# Fitting a minibinder to an acyl carrier protein

The target, an acyl carrier protein from the PVC group of bacteria: MATSEEVFEKVQETLVDALGVDDDEVTREATLIGDLGAESIDFLDIIFRLEKNFDIKIPRGELFPENLAAADSGFVEDGVVTDKGIAELRARMPHADVDSFADDPKVENIQELFTVDMICKFLESKVNG

The starting binder, 63 residues in three helices: PSNLSEKERLMMLVYDFMEMIIKAQDSGDDEEYKKLVEEYREEVDDKEVIPYVLFFFIFLLSQ

Structure prediction before any mutation:
């Protein structure tokens, strides 16, 4: 069983290695993109490193992007995540603060859901469940 | 012609890159991985695509 602090330390090390940030920049409240400078492509590297460091499998291929490319999904309209999209976010990201996002659901704000804390909680669930 | 058509084409390109990069990671082909990441950064303006790519990662993490 991994403690919350043990998970955080491994996540911190992963993000330092993947993003080239200083370890004191990696706080639980830090966003991966806005605070730590991650680009979209860095997420694939981060996922790969997390699998290695936690000895877990995070599937990539089964949910590959057909659903996001579907214009008829109804998740986003005019740069705003729809009520349908918000419901989907709540269902899929139980560890993220979707309620705060839903107060101003501009699509550019979605990056605020990707915090160090969210990653840690996801991994705690994967490792301890 | 519209910006929507151009954005859709860009996102299809992004997803094609992501698939190739995942295959390179899974096969351990470090040379191909680095080449694809460099090409991705040359072809794709990250600020334009990032919110939409994050929807992709939401589905990945929802196992």
């Amino acid at each position: 069983m991994a403690t919350s602090e043990e998970v955080f330390e491994k996540v911190q090390e992963t993000l330092v290695d993947a993003l080239g940030v200083d370890d004191d920049e990696v706080t639980r409240e830090a966003t991966l993109i806005g605070d730590l400078g991650a680009e979209s492509i860095d997420f694939l590297d981060i996922i790969f490193r997390l699998e290695k460091n936690f000895d877990i499998k995070i599937p990539r291929g089964e949910l590959f992007p057909e659903n996001l490319a579907a214009a008829d999904s109804g998740f986003v309209e005019d740069g705003v995540v729809t009520d349908k999209g918000i419901a989907e976010l709540r269902a899929r990201m139980p560890h993220a603060d979707v309620d705060s996002f839903a107060d101003d659901p501009k699509v550019e704000n979605i990056q605020e859901l990707f915090t160090v804390d969210m990653i840690c909680k996801f991994l705690e669930s994967k490792v301890n469940g | 012609p519209s910006n929507l058509s151009e954005k859709e084409r860009l996102m299809m390109l992004v997803y094609d890159f992501m698939e190739m990069i995942i295959k390179a990671q899974d096969s351990g082909d470090d040379e191909e991985y680095k080449k694809l990441v460099e090409e991705y950064r040359e072809e794709v303006d990250d600020k334009e695509v990032i919110p939409y790519v994050l929807f992709f990662f939401i589905f990945l993490l929802s196992q």

The binder's first helix lies across target Ile41, Leu44 and Phe48, while its second reaches target Glu39, Ser40 and Asp42. Its third runs along a largely hydrophobic surface that includes target Phe43, Ile47, Leu68, Ile110 and Phe114, with Arg92 nearby.

All structures here are computed, as is every verdict on whether binding rises, falls or holds. Each step makes substitutions in the parent, the best binder so far, with residues numbered sequentially along each chain.

## Step 1: Y40D, R41K and F56W

With these substitutions in place, predicted binding is far weaker than the parent's. Binder Tyr40 had hydrogen-bonded to target Ser40, Arg41 had paired with target Glu39 and Asp42, and Phe56 had met target Phe64. The variant cannot be placed reliably, leaving the cause unresolved.

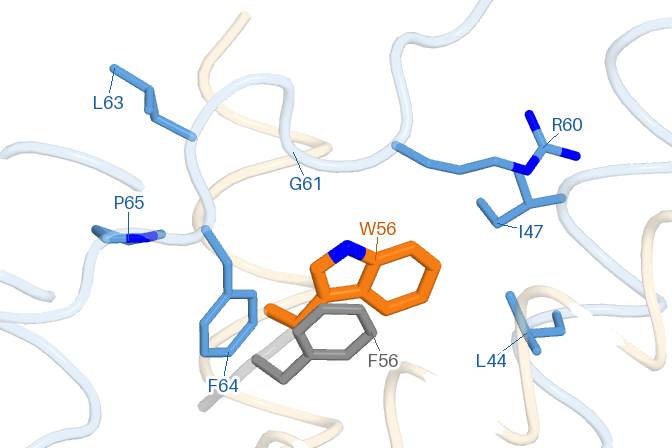
F56W near target Leu63 and Phe64, with the old side chain gray, the new one orange and target residues blue. The close-ups each come from a single predicted structure, whose polar contacts are dashed; the description keeps to bonds found in a majority of the models.

## Step 2: Y15F and L60Q

This variant is expected to associate about as readily as the parent, which stays. Without its hydroxyl, binder residue 15 trades target Pro65 for Phe64. Gln60 gives up leucine's contact with target Arg60, suggesting that contact contributes little here.

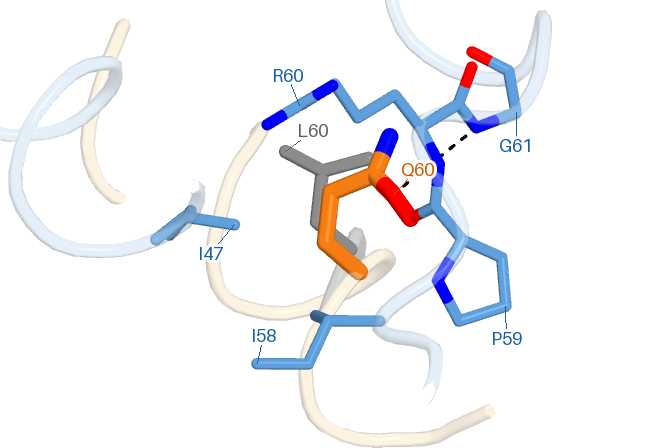
L60Q beside target Ile58, Pro59 and Arg60.

## Step 3: Y40K, L54F, F55W and F56E

The binder carrying these is a far weaker predicted hit. Its Leu54 and Phe55 had nestled against target Ile110 and its neighbors. Larger rings may crowd that surface, but charges also replace aromatics at binder positions 40 and 56, and no dependable structure emerges to separate the effects.

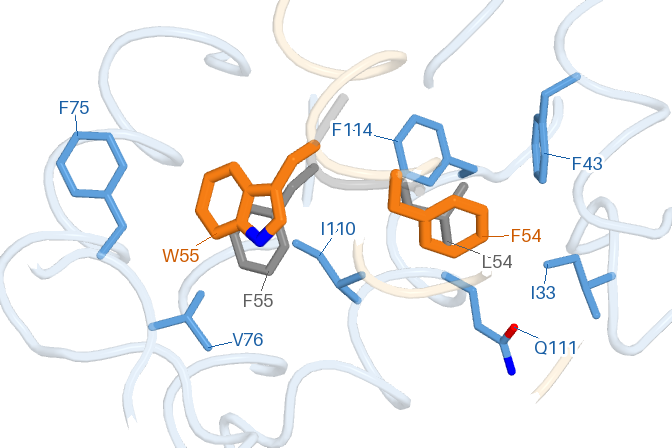
L54F and F55W among target Phe43, Phe75, Ile110 and Phe114.

## Step 4: F55V and L61A

The variant seems, in the model, to bind about as strongly as the parent, and is not kept. Binder Val55 retains target Leu68 and finds Phe75 but loses Ile110, while Ala61 only grazes target Phe122. A new salt bridge from binder Asp26 to target Arg60 may offset the lost bulk.

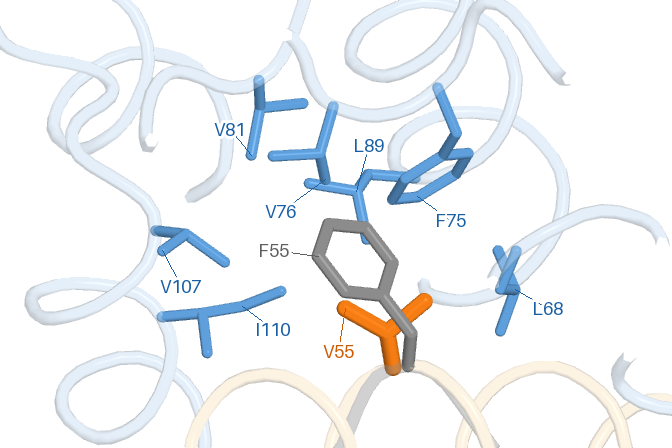
F55V facing target Leu68, Phe75 and Ile110.

## Step 5: I58F and F59Y

Relative to the parent, this pair leaves predicted complex formation essentially unaffected, so the parent stays. Binder Phe58 keeps most of isoleucine's partners, including target Leu89 and Met93. Tyr59 hydrogen-bonds to target Glu62, hinting that this position can accommodate a polar group.

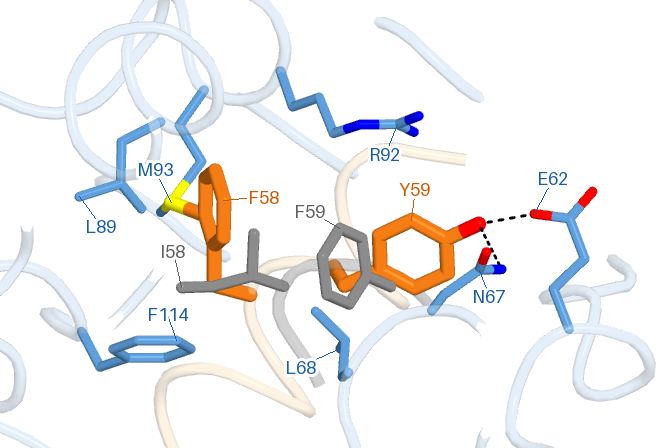
I58F and F59Y with target Glu62, Leu89, Arg92 and Met93.

## Step 6: Y33F, L61R and S62E

With these in place, computed binding is weaker. Binder Arg61 loses leucine's contact with target Phe122, and Glu62 loses serine's hydrogen bond to target Arg92 without forming a salt bridge. Position 33 had hardly any contact to lose, so the new charges are the likelier cause.

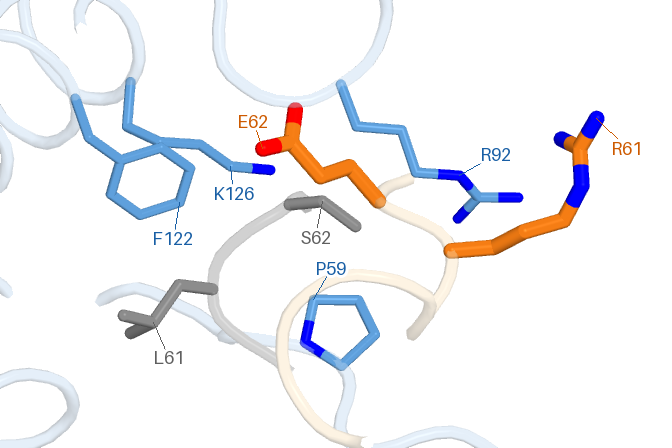
L61R and S62E near target Arg92 and Phe122, with the old binder overlaid on the new pose.

## Step 7: Q25H and L54Q

This variant is predicted to associate more readily and becomes the parent. Binder His25 gives up a hydrogen bond to the backbone of target Leu44 but stays against target Phe48, which binder Ile22 and Tyr33 now also reach. Gln54 keeps all of leucine's partners, including target Gln111 and Phe114, so that pocket apparently accepts a neutral amide. Neither substitution can be credited alone.

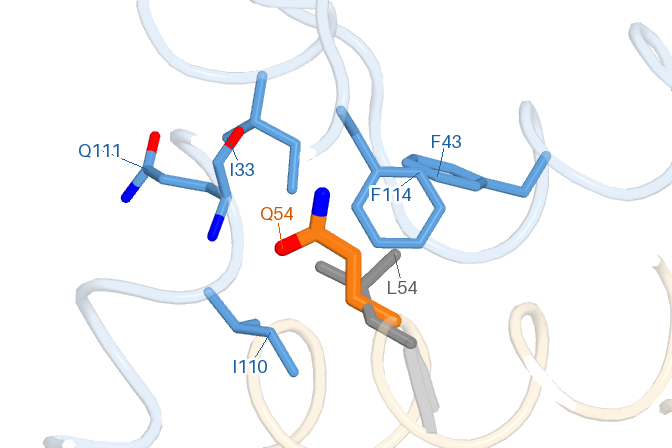
L54Q among target Ile33, Phe43, Ile110, Gln111 and Phe114.

## Step 8: Y15F and F55L

The pair gives a stronger predicted hit and is carried forward. Binder residue 15 stays on target Phe64, while Leu55 keeps target Ile110 and loses Phe75. Binder Ile50 and Pro51 gain target Phe43 and Glu108, respectively, so the smaller side chain may let the third helix settle better.

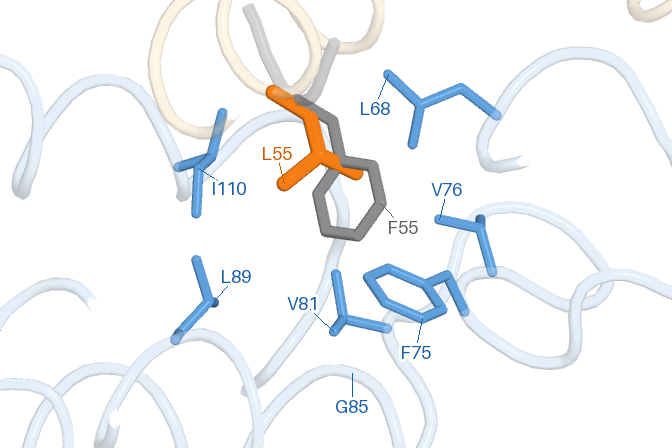
F55L near target Leu68, Phe75 and Ile110.

## Step 9: H25E, D26N, P51M and Q63S

It seems from the prediction that this variant binds far less strongly. Binder Asn26 lacks the charge for the salt bridge to target Arg60, Glu25 brings an acid against target Phe48, and Met51 loosens proline's hold on target Val107 and Glu108. A backbone hydrogen bond from binder Ser63 to target Lys126 apparently cannot compensate.

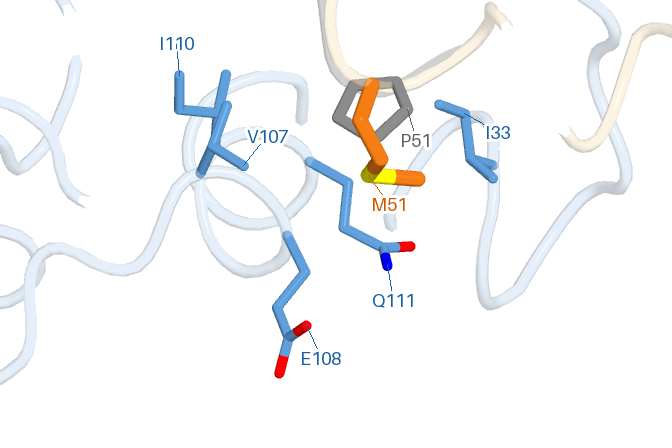
P51M beside target Val107 and Glu108.

## Step 10: F15Y, Q54E, L61F and Q63D

Relative to the parent, this set is predicted to disfavor complex formation. Binder Tyr15 still meets target Phe64, and Asp63 makes only glancing contacts. Glu54 preserves glutamine's contacts but puts a charge among hydrophobic residues, a plausible cost. Phe61 also loses leucine's contacts with target Ile58 and Met118.

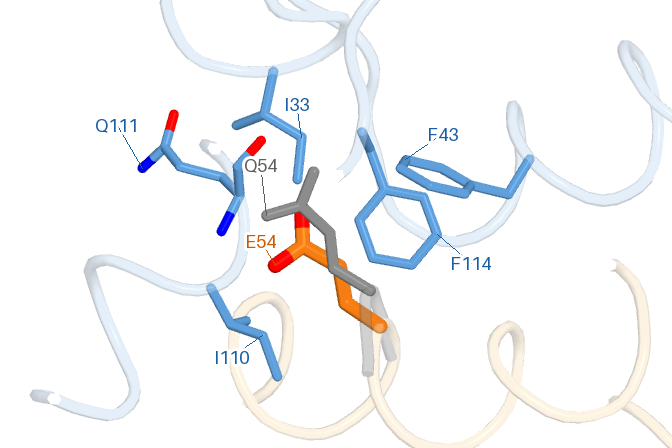
Q54E among target Phe43, Ile110, Gln111 and Phe114.

## Step 11: V53N and F59H

With both in place, modelled binding is far weaker and the binder shifts. Its Asn53 leaves target Ser40, and His59 abandons target Leu68, Phe75, Glu88 and Arg92. Binder Tyr40 also loses its hydrogen bond to target Ser40. Asparagine, a poor helix former, may unsettle this region, though its effect is not isolated.

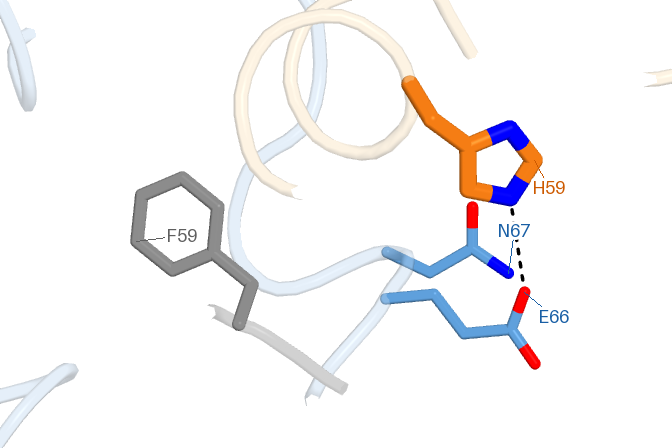
F59H near target Glu66 and Asn67, with the old binder overlaid on the new pose.

## Step 12: V14T, M18F and I22M

This variant is expected to associate more readily and takes over as parent. Binder Phe18 adds target Ser40 to its contact with Leu44, and Met22 adds target Phe48. Thr14 makes no lasting contact. Fuller coverage of this hydrophobic patch may outweigh the lost polar bonds from binder Tyr40 and Arg41.

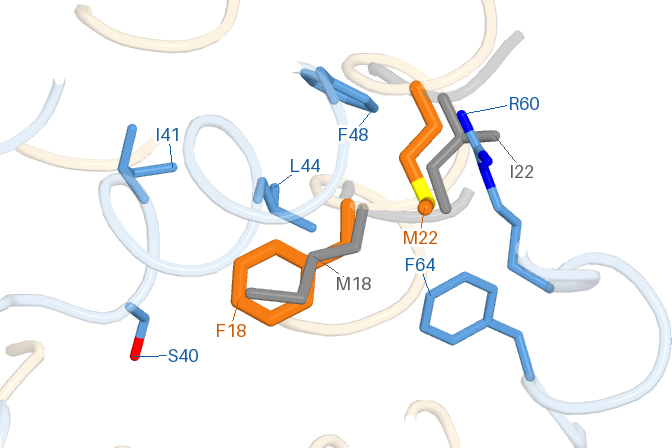
I22M and M18F over target Ser40, Leu44, Phe48 and Arg60.

## Step 13: E19I and F59Q

These make a weaker predicted hit. Binder Ile19 only brushes target Leu63. Gln59 leaves target Phe75, Glu88 and Arg92 to hydrogen-bond with the backbone of target Glu66 and Leu68. Binder Leu60 and Leu61 both lose target Ile47, which may cost more than the new bonds repay.

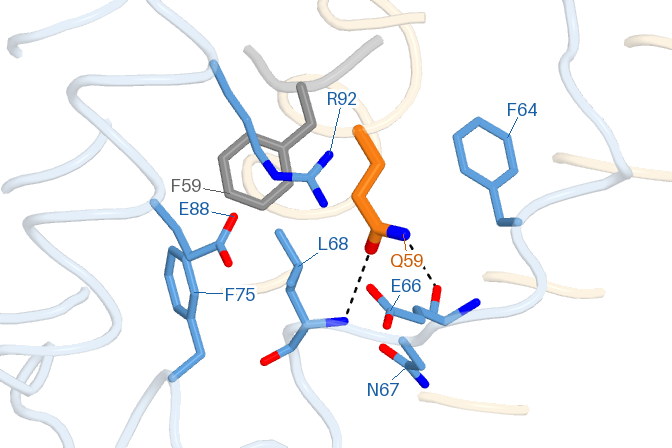
F59Q with target Phe64, Glu66, Leu68 and Arg92.

## Step 14: F57Y and Q63N

The variant seems to bind far less strongly in the model. Binder Tyr57 stays among target Phe43, Ile47 and Phe114, where a hydroxyl would be costly to shield from water. Asn63 exchanges a hydrogen bond to the backbone of target Pro59 for one to Arg92. The hydroxyl is a reasonable suspect, but an unproven one.

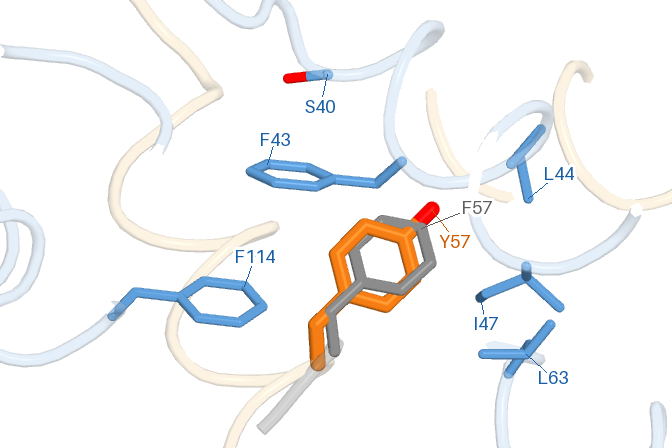
F57Y among target Phe43, Ile47, Leu63 and Phe114.

## Step 15: F18M and P51I

Relative to the parent, predicted complex formation is about unchanged, and the pair is dropped. Binder Met18 keeps target Leu44 but loses Ser40, while Ile51 keeps target Val107 and trades Glu108 for Ile110. Both positions appear to accept more than one hydrophobic shape.

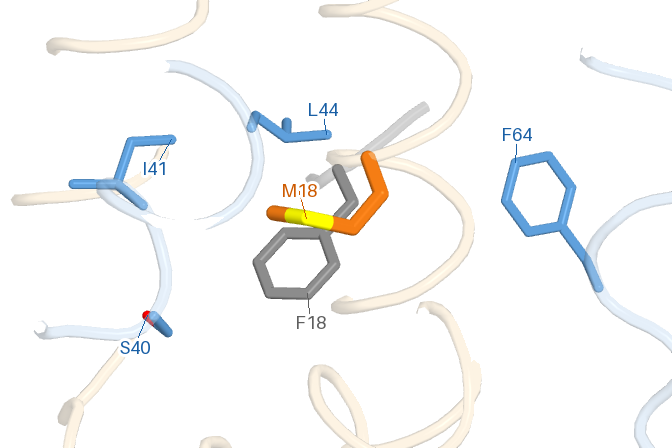
F18M beside target Ser40, Ile41 and Leu44.

## Step 16: M12F, R41L, F57M and F59Q

With these in place, predicted binding is stronger, making this the new parent. Binder Phe12 has no stable target contact, and Leu41 gives up the salt bridge to target Glu39. Flexible Met57 keeps target Phe43, Ile47 and Phe114. Gln59 now lies along target Leu63 to Pro65, hydrogen-bonding to target Arg92 and the Glu62 backbone. F59Q sat differently in step 13, so its value probably depends on the accompanying substitutions.

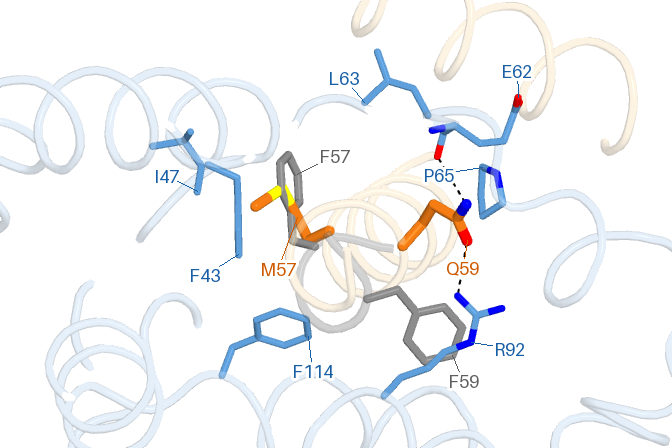
F59Q and F57M with target Phe43, Ile47, Glu62, Arg92 and Phe114.

## Step 17: D16S, Y40F and Q59E

This variant is computed to associate about as readily as the parent, which remains. Binder residue 16 contributes little in either form. Phe40 loses the hydrogen bond to target Ser40 but keeps Ile41. Glu59 exchanges its loop contacts for a salt bridge with target Arg92, perhaps an even trade.

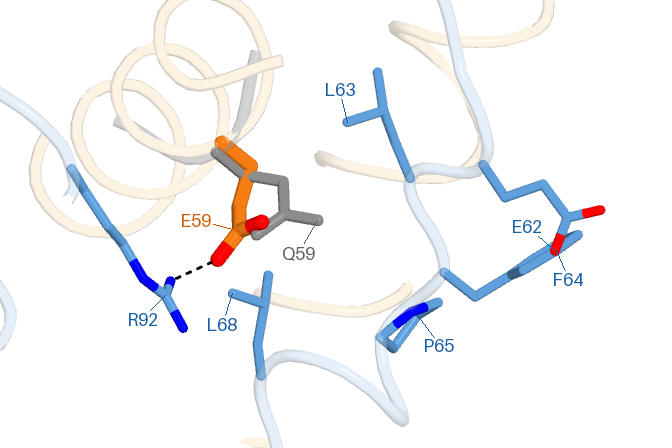
Q59E near target Glu62, Phe64 and Arg92.

## Step 18: Q54K and Q63I

The result is a far weaker predicted hit, with no trustworthy placement. Binder Lys54 would bring a charge to target Ile110 and Phe114, and the Ile63 side chain cannot hydrogen-bond to the backbone of target Arg60 and Glu62 as glutamine's can. Either change could be responsible.

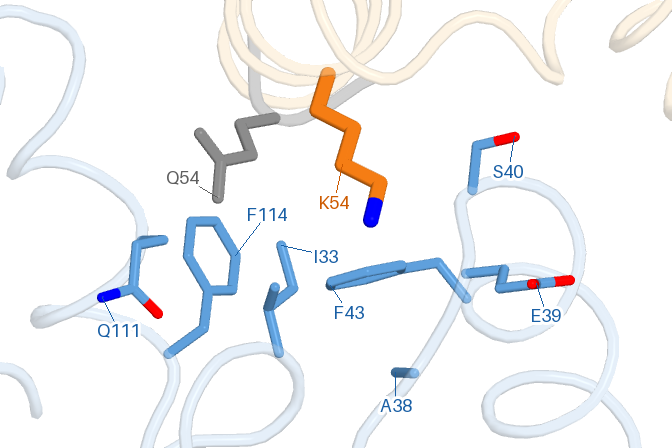
Q54K near target Phe43, Gln111 and Phe114, with the variant overlaid on the parent's pose.

## Step 19: Y40F and I50M

This variant seems, by prediction, to bind about as strongly as the parent and is not adopted. Binder Met50 extends to target Glu39 and Phe43, while Phe40 only skims target Ser40 and Ile41. With binder Ser62 also losing its hydrogen bond to target Arg92, gains and losses may cancel.

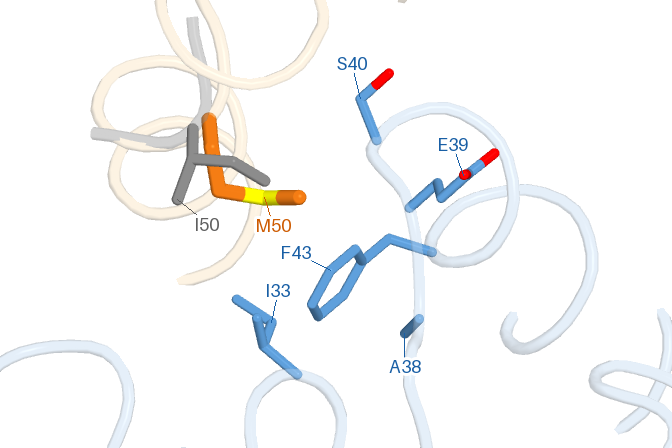
I50M among target Ile33, Glu39, Ser40 and Phe43.

## The resulting binder

The best design overall comes from step 16: PSNLSEKERLMFLTFDFFEMIMKAHDSGDDEEYKKLVEEYLEEVDDKEVIPYVQLFMIQLLSQ

It carries M12F, V14T, Y15F, M18F, I22M, Q25H, R41L, L54Q, F55L, F57M and F59Q. Its interface is confidently modelled, and its predicted binding is far stronger than the starting design's.

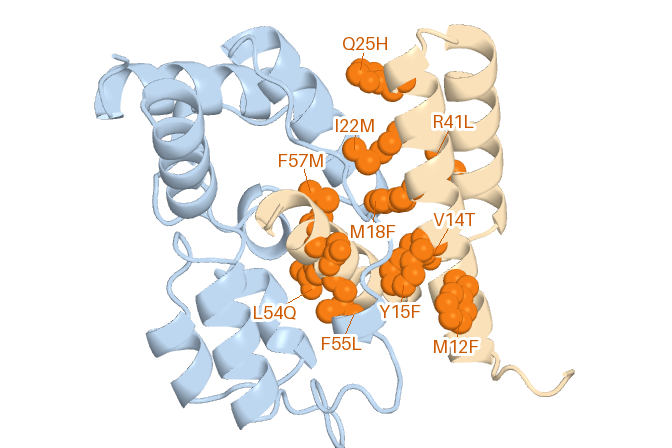
The final complex, with the target pale blue, the binder pale orange and side chains that differ from the start as orange spheres.

## What this target wants

The predictions favor hydrophobic coverage in two regions. On the binder's first helix, Phe or Met at 18, Met22 and His25 cover target Leu44 and Phe48, while Phe15 meets target Phe64. On its third, Leu55, Met57, Ile58 and Leu61 span target Leu68, Phe43, Leu89 and Phe122. Larger is not automatically better, since the smaller Leu55 and Met57 both replace phenylalanine in improved designs.

Polar groups are favored at particular spots. Binder Asp26 pairs with target Lys57 and Arg60, Asp46 hydrogen-bonds to target Ser40, and neutral Gln54 sits beside target Gln111. Binder Gln59, Ser62 and Gln63 engage target Arg92 or the backbone around Glu62. At binder position 40, an aromatic ring appears acceptable with or without its hydroxyl.

The predictions discourage charges at binder positions 40, 54 and 61, tyrosine at 57, asparagine at 53, and removing the charge at 26. Each came alongside other substitutions, so these cautions remain inferences.